Designing an antibody Fv against the sulfur carrier protein ThiS

The target is ThiS from a Myxococcales bacterium, a small sulfur carrier of thiamine biosynthesis. The site spans a largely hydrophobic face of its strands and the neighboring loops, with charged residues around the rim.

Target sequence: MGEAPTDSANAVGVEVEIVVNGDATKLSGSSSVADLLVSLDMSDRRVAVAVNRNIVVRSSYRDVQLASGDRIEILEAVGGG

Starting Fv: VH: QVQLVESGAEVKKPGSSVKVSCKASGGLFEYDIFSWVRQAPGRGLEWMGRFIPVFDEANYAQNFPGRVTITADKSTSTVYMELRSLTSDDTAVYYCARGGFTLTFDVWGQGTMVTVSS VL: AIRMTQSPSTLSASVGDRVTITCRASQTIRDYLAWYQQKPGKAPKLLIYDANSLQSGVPSRFSGSGSGTEFTLTISSLQPDDFATYYCQQYYNNQPPTFGQGTRLEIK

A model of the two together, with the target as the first chain:
């Protein structure tokens, strides 16, 4: 039995079902906070993120994995300044 | 434990301004959101606006058009609310409150009574 | 803005009673609903968040239920300390929060 690459985070059929700002959202594959922000086209925006009411600092975005049932709040700076 | 301590009661004349302070201690100021909520005597709660330290930004309720400014001094962990063009309808207790990243308010200041009378 | 309407406005009850207070939102807020208790001269105290999650230090006789537009706060056996005014509050989608008008719970 070899190491099958099908165990990778991009395996077909893996979905993470989360709530982002109150809206149901689905992610496929391995899903960090960083991956979520990429999927929302928000990687370059000034945002603050909380997962299940716990703040995730920017330096942790790649390390915090999302699981089905997670509640994500994303707040974006309005940017008038 | 996070604590919020507000400045003392104020008596003001119509047409003037008031600035209430709220000093936070016991937490990471930058990662909280601080709101101002007021309550007229015998009345309900009215959210006025918030300050978001990580953005250095404030957002305001629409029912105070141009009259409210919320600022902060991160070096002293203090949030300020200034209400201008006071009328007797602005007589209320002014609370600061925080709830981490969400707008649920698990810590409140003791309230600052502002009385507007001639 | 999302309007929050509480009923009843005033409720009279005795120690030991089961009491129910309702809150209706003008549009869906999913479960982004908090309940507060306020006693005269004091700041509000958070009781329930996310519709049914009990805040640390709050007695288990308090419970919340509902989702969408209809929510209920229940006190299973009223204690003397529970006579106060109760407010619901929505915080859906980082919109400006709004409060219900309050329900005053009085001793009968």
């Amino acid at each position: 039995m070899g190491e099958a690459p099908t165990d990778s985070a991009n395996a077909v059929g893996v979905e993470v079902e989360i709530v982002v700002n109150g809206d149901a959202t689905k992610l496929s594959g391995s899903s960090s906070v960083a991956d979520l922000l990429v999927s929302l086209d928000m990687s370059d925006r000034r945002v603050a993120v909380a997962v299940n009411r716990n703040i995730v600092v920017r330096s942790s975005y790649r390390d915090v994995q999302l699981a089905s049932g997670d509640r994500i709040e994303i707040l974006e700076a309005v940017g008038g300044g | 434990q996070v604590q919020l301590v507000e400045s003392g009661a104020e008596v003001k004349k119509p047409g003037s301004s008031v600035k209430v302070s709220c000093k936070a201690s016991g937490g990471l100021f930058e990662y909280d959101i601080f709101s101002w909520v007021r309550q007229a005597p015998g009345r309900g709660l009215e959210w006025m606006g918030r300050f978001i330290p990580v953005f250095d930004e404030a957002n305001y309720a629409q029912n105070f058009p141009g009259r409210v400014t919320i600022t902060a001094d991160k070096s002293t962990s203090t949030v300020y609310m200034e209400l201008r063009s006071l009328t007797s309808d602005d007589t209320a207790v002014y609370y600061c409150a925080r709830g981490g990243f969400t707008l649920t308010f698990d810590v409140w200041g003791q309230g600052t009574m502002v009385t507007v009378s001639s | 803005a999302i309007r929050m309407t509480q009923s009843p406005s005033t409720l009279s009850a005795s120690v030991g009673d089961r009491v129910t207070i309702t809150c209706r939102a003008s549009q869906t807020i999913r479960d982004y609903l908090a309940w507060y208790q306020q006693k005269p001269g004091k700041a509000p105290k958070l009781l329930i968040y996310d519709a049914n999650s009990l805040q640390s230090g709050v007695p288990s006789r308090f419970s919340g239920s509902g989702s969408g537009t209809e929510f209920t706060l229940t006190i299973s056996s009223l204690q003397p300390d529970d006579f106060a005014t109760y407010y619901c509050q929505q915080y859906y989608n980082n919109q400006p929060p709004t409060f219900g008008q309050g329900t005053r719970l009085e001793i009968k």

Numbering is sequential along each chain, not by an antibody scheme. All structures and outcomes here are computed, so treat them as plausible but untested predictions. Each design is compared with the parent, the best design up to that point.

1. Light-chain Asp31Gly removes a CDR-L1 carboxylate that forms a salt bridge with target Arg71. The calculation disfavors it. Gly31 makes no lasting contact, and a new salt bridge from light-chain Arg30 to target Asp23 apparently cannot make up for the lost charge pair.

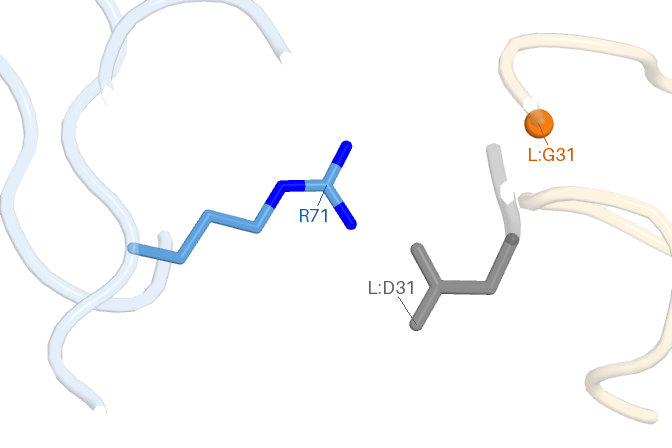
Light-chain Asp31Gly beside target Arg71, with the old side chain gray, the new one orange and target residues blue. Throughout, dashed lines are the polar contacts of just the one model drawn; only those that persist from model to model count as bonds in the text.

2. Heavy-chain Phe55Tyr adds a hydroxyl to a CDR-H2 ring that lies against target Arg46, Val47, Ala48, Leu75, Glu76 and Ala77. Predicted binding is much weaker, and the complex has no reliable pose. This snug spot may lack room or a hydrogen-bond partner for the hydroxyl.

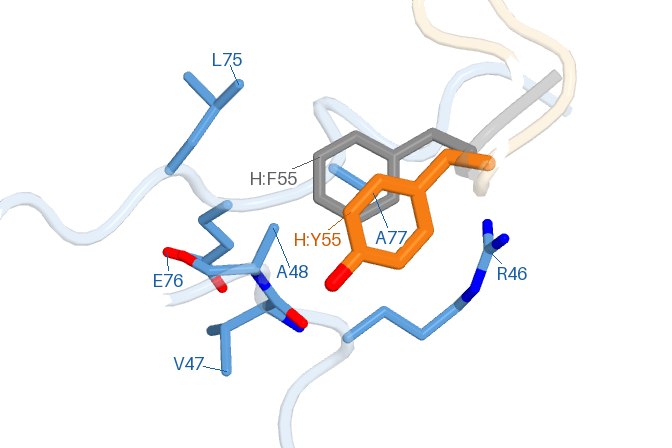
Heavy-chain Phe55Tyr, overlaid on the parent's pose, with target Arg46, Val47, Ala48, Leu75, Glu76 and Ala77.

3. This design combines heavy-chain Tyr31Leu and Thr102Phe with light-chain Asp31Asn and Tyr92Leu. In that order, the old residues touch target Ile55 and Val57, Glu73, Arg71, and Gly22 and Asp23. The set is computed to be unfavorable. Leu31 keeps only Ile55, Phe102 still meets Glu73, Asn31 merely grazes Arg71, and Leu92 loses contact. The missing salt bridge is a suspect, though no edit is isolated.

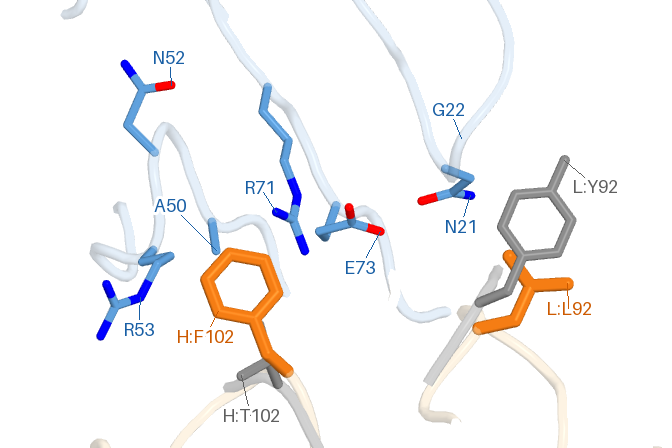
Heavy-chain Thr102Phe and light-chain Tyr92Leu near target Asn21, Gly22, Arg53, Arg71 and Glu73.

4. Light-chain Arg30Ile replaces a residue that rests on target Val19 and Gly22 and hydrogen-bonds to the Gly22 backbone. It is predicted to be neutral, and the parent stays. Ile30 touches only Gly22, and light-chain Tyr92 loses its bond to target Asp23. Arginine seems dispensable here.

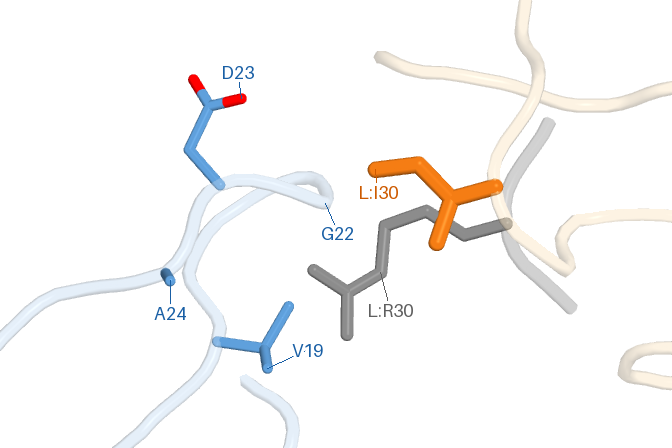
Light-chain Arg30Ile with target Val19, Gly22, Asp23 and Ala24.

5. Heavy-chain Asn59Ile alters a CDR-H2 residue that just brushes target Val78. Predicted binding is weaker. Ile59 does pack against Val78, while light-chain Asn93 loses target Asn21. These contacts do not clearly explain the result, but added hydrophobic contact is no guarantee of a gain.

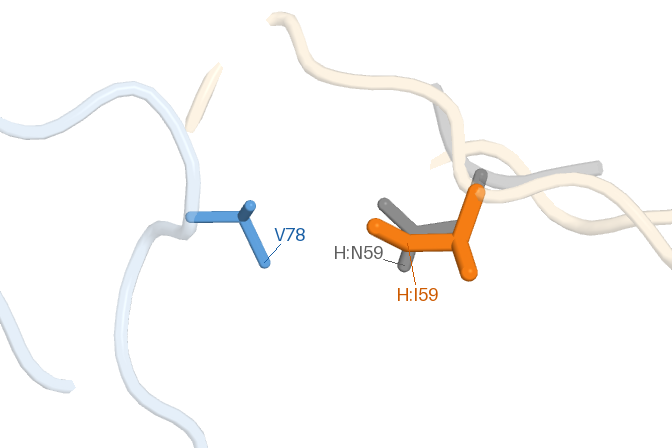
Heavy-chain Asn59Ile beside target Val78.

6. Heavy-chain Phe101Tyr comes with light-chain Asn93Pro. Phe101, in CDR-H3, covers target Ala48, Val49, Ala50, Ile55, Glu73 and Leu75, while Asn93 touches target Asn21. The pair is favored by the calculation and becomes the parent. Tyr101 keeps the patch except Glu73, and Pro93 stays on Asn21. Light-chain Tyr32 and Tyr92 lose hydrogen bonds, so the contacts do not explain the gain. Proline may stiffen CDR-L3, but neither edit is tested alone.

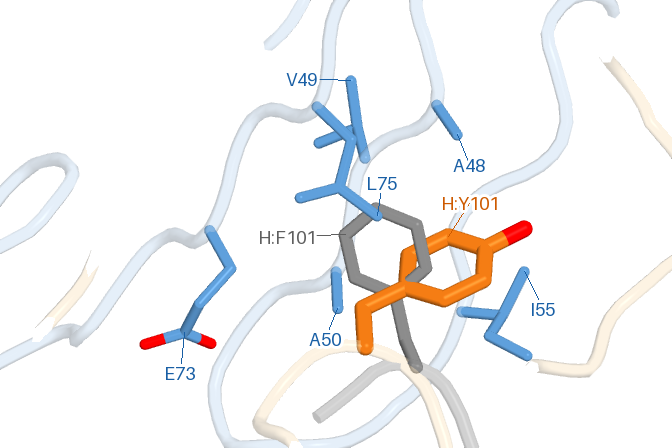
Heavy-chain Phe101Tyr with target Ala48, Val49, Ala50, Ile55, Glu73 and Leu75.

7. Heavy-chain Val54Ile, Tyr101Leu and Thr104Ala join light-chain Asp31Asn. Val54 makes a backbone hydrogen bond with target Arg46, Tyr101 covers the hydrophobic patch, Thr104 bonds to target Arg53, and Asp31 pairs with target Arg71. The combination is predicted to be deleterious. Ile54 only skims Arg46 and Ala48, Leu101 loses Leu75, and Ala104 and Asn31 lose contact. These losses probably outweigh new bonds to Arg46 from heavy-chain Phe55 and Glu57.

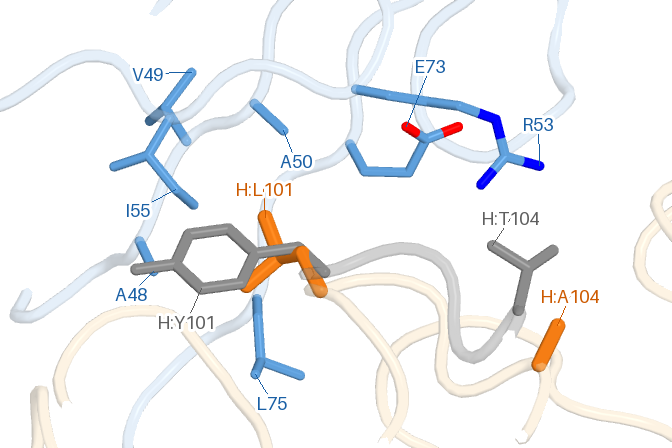
Heavy-chain Tyr101Leu and Thr104Ala with target Ala48, Val49, Ala50, Arg53, Ile55 and Leu75.

8. Heavy-chain Glu57Asp shortens a side chain that lies on target Ala77 and hydrogen-bonds to the backbone of Val78 and Gly79. The calculation disfavors the edit. Asp57 hardly reaches Val78, which suggests that length matters as well as charge.

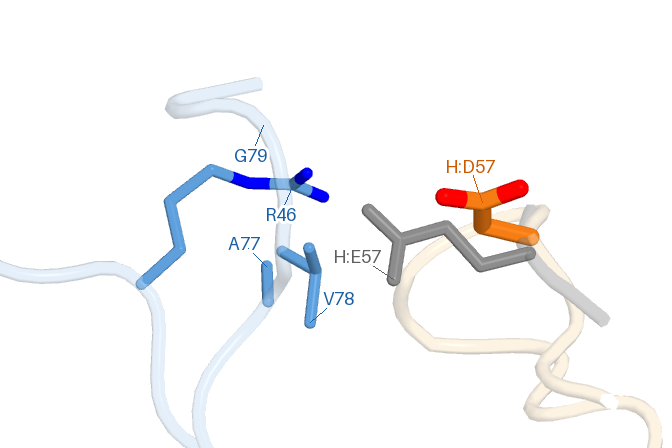
Heavy-chain Glu57Asp with target Arg46, Ala77, Val78 and Gly79.

9. Heavy-chain Thr102Asp accompanies light-chain Arg30Lys, Tyr32Glu and Pro93Leu. In the parent, Thr102 touches target Arg53 and Glu73, Arg30 lies on Val19 near the like-charged Arg71, Tyr32 bonds to the Gly22 backbone, and Pro93 meets Asn21. The result is computed to be strongly unfavorable, with no dependable pose. New carboxylates near target Glu73 could be repelled, though the cause cannot be pinned down.

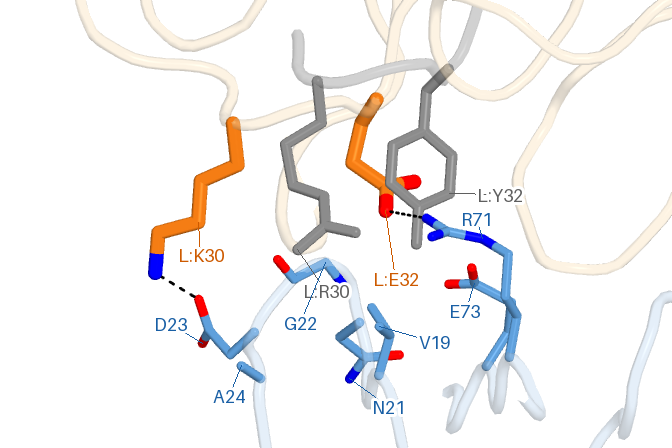
Light-chain Tyr32Glu and Arg30Lys with target Val19, Asn21, Gly22, Asp23, Arg71 and Glu73.

10. Heavy-chain Val54Ile and Tyr101Phe are paired with light-chain Tyr92Phe and Pro93Asn. The old residues contact target Arg46, the hydrophobic patch, Gly22 (faintly) and Asn21, respectively. Predicted binding is weaker. Ile54 and Asn93 make only glancing contacts, Phe101 misses Leu75, and Phe92 has no steady partner. This undoes both edits of design 6 and may simply surrender that gain.

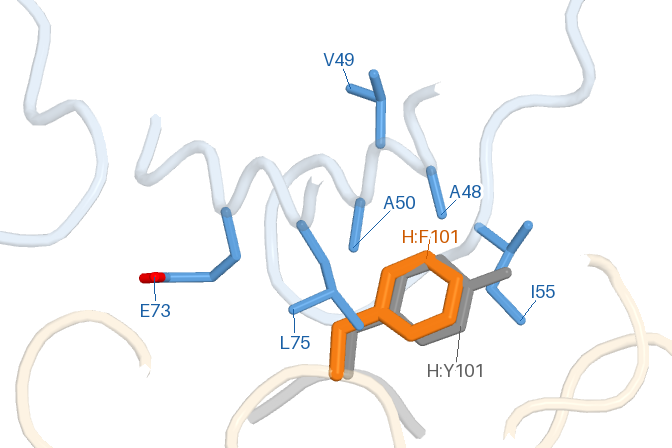
Heavy-chain Tyr101Phe with target Ala48, Val49, Ala50, Ile55, Glu73 and Leu75.

11. Light-chain Arg30Tyr replaces the arginine lying on target Val19 close to target Arg71. It is predicted to be beneficial and is carried forward. Tyr30 packs against Gly22 and Asp23 and hydrogen-bonds to Asp23. The heavy chain gains bonds to target Arg46 but loses those to Arg53. Since isoleucine also removed the charge and was neutral on an earlier parent, the ring and hydroxyl probably matter beyond any relief of repulsion.

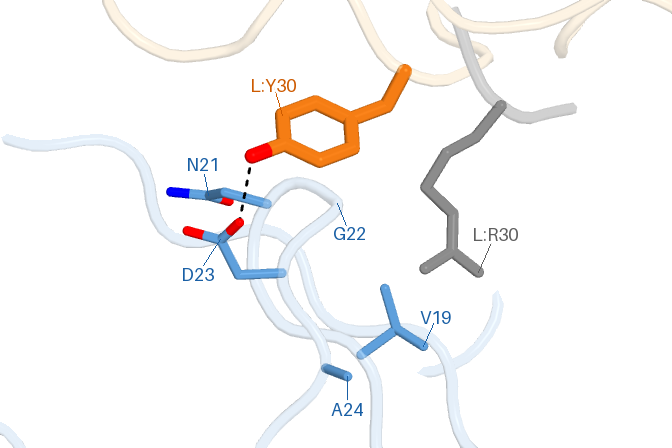
Light-chain Arg30Tyr with target Val19, Asn21, Gly22, Asp23 and Ala24.

12. Heavy-chain Val54Ile and Thr102Phe enlarge residues that graze target Ala48 and rest on target Arg53, respectively. Predicted binding is essentially unchanged, so the parent stays. Ile54 packs on Ala48, and Phe102 reaches Ala48, Ala50, Ile55 and Glu73. However, heavy-chain Tyr101 loses Ile55 and Leu103 loses Leu75, so contact may just be redistributed.

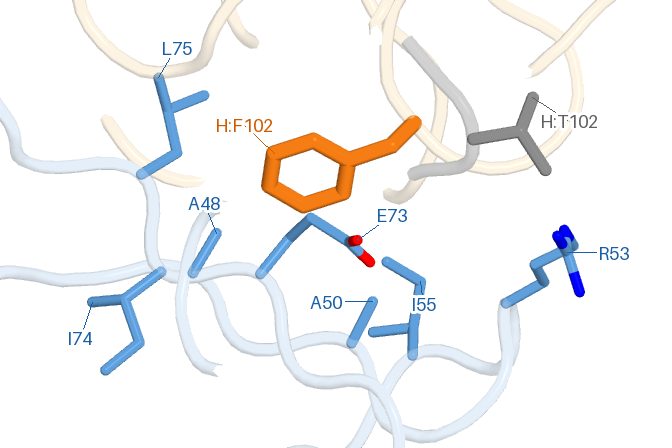
Heavy-chain Thr102Phe with target Ala48, Ala50, Arg53, Ile55, Glu73 and Leu75.

13. Heavy-chain Asn59Arg comes with light-chain Tyr30Gly. Asn59 brushes target Val78, and Tyr30 holds target Gly22 and Asp23. The calculation strongly disfavors the pair. Arg59 packs on Val78, but Gly30 has no stable contact, and the heavy-chain bonds to target Arg46 disappear. Losing the tyrosine is a likely cost, although Arg59 may contribute, since position 59 also fared poorly with isoleucine.

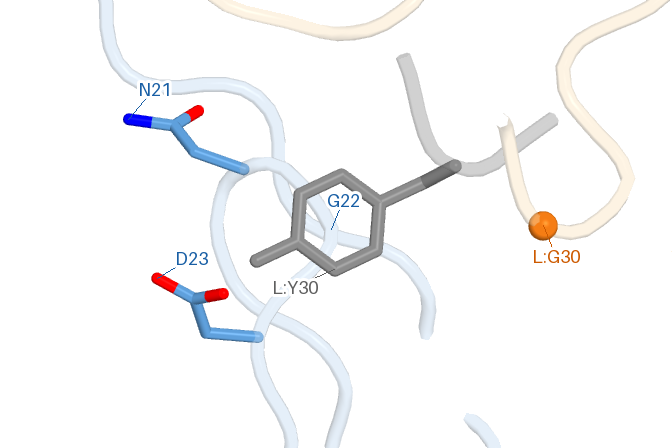
Light-chain Tyr30Gly with target Asn21, Gly22 and Asp23.

14. Heavy-chain Glu30Asp, Tyr31Leu and Tyr101Leu are combined with light-chain Asp31Asn. Glu30 has no steady contact, Tyr31 touches target Ile55 and Val57, Tyr101 touches Ala48 and Ile55, and Asp31 pairs with Arg71. This is computed to be unfavorable. Asp30 and Leu31 stay off the target and Asn31 only grazes Arg71, while Leu101 keeps its partners and adds Leu75. The lost Tyr31 packing and salt bridge are plausible causes.

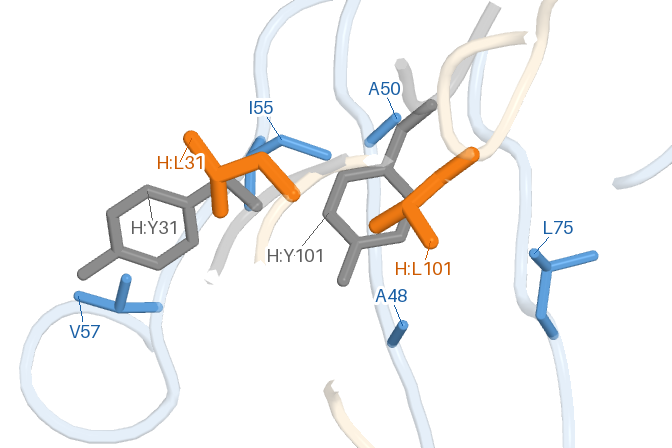
Heavy-chain Tyr101Leu and Tyr31Leu with target Ala48, Ala50, Ile55, Val57 and Leu75.

15. Heavy-chain Glu30Asp, Gly100Phe and Tyr101Phe join light-chain Tyr92Leu. Glu30 and Gly100 have no steady contacts, Tyr101 lies on target Ala48 and Ile55, and Tyr92 bonds to the target Asn21 backbone. Predicted binding is stronger, making this the new parent. Phe100 packs on Ile55, Phe101 spreads over Ala48, Val49, Ala50, Ile55, Glu73 and Leu75, and heavy-chain Thr102 regains Arg53 and Glu73. Asp30 remains free, Leu92 skims Asn21, and light-chain Tyr30 loses its hydrogen bond. Fuller coverage of the patch is a reasonable explanation, but the credit belongs to the set.

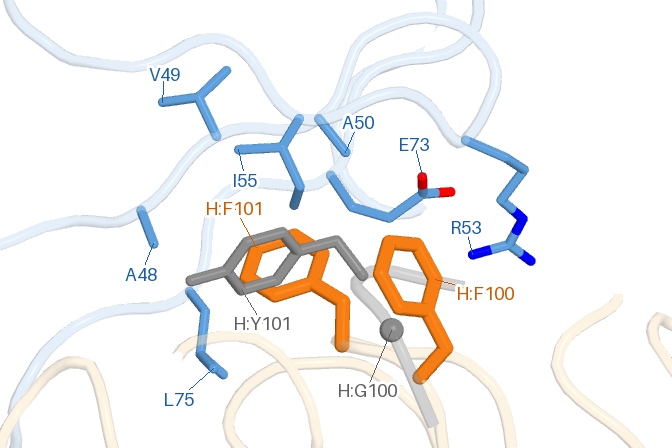
Heavy-chain Tyr101Phe and Gly100Phe with target Ala48, Val49, Ala50, Arg53, Ile55, Glu73 and Leu75.

Design 15 is the best overall, with a confidently modelled interface and far stronger predicted binding than the start. It carries heavy-chain Glu30Asp and Gly100Phe and light-chain Arg30Tyr, Tyr92Leu and Asn93Pro, with heavy-chain 101 back to phenylalanine.

Final Fv: VH: QVQLVESGAEVKKPGSSVKVSCKASGGLFDYDIFSWVRQAPGRGLEWMGRFIPVFDEANYAQNFPGRVTITADKSTSTVYMELRSLTSDDTAVYYCARGFFTLTFDVWGQGTMVTVSS VL: AIRMTQSPSTLSASVGDRVTITCRASQTIYDYLAWYQQKPGKAPKLLIYDANSLQSGVPSRFSGSGSGTEFTLTISSLQPDDFATYYCQQYLPNQPPTFGQGTRLEIK

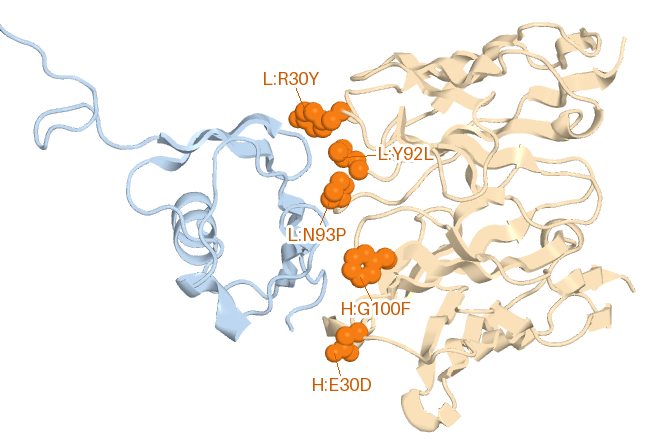
The final complex, with the target pale blue, the binder pale orange and side chains that differ from the start as orange spheres.

For this target, the predictions favor aromatic cover of the patch around Ala48, Ile55 and Leu75. That means phenylalanine at heavy-chain 55 and phenylalanine or tyrosine at 101, supported in the best design by Tyr31 and Phe100. At the rim they favor heavy-chain Glu57 reaching the target Val78 and Gly79 backbone, light-chain Asp31 pairing with target Arg71, and light-chain Tyr30 against target Gly22 and Asp23. Light-chain Tyr32, Asp50, Pro93 and Asn94 complete that side, though none is tested alone.

The predictions argue against a hydroxyl on heavy-chain 55, a shorter acid at 57, isoleucine at 59, and removing the charge at light-chain 31. Leucine at heavy-chain 31 or 101, glycine at light-chain 30 and new acids near target Glu73 also look risky, although that evidence comes only from combined edits.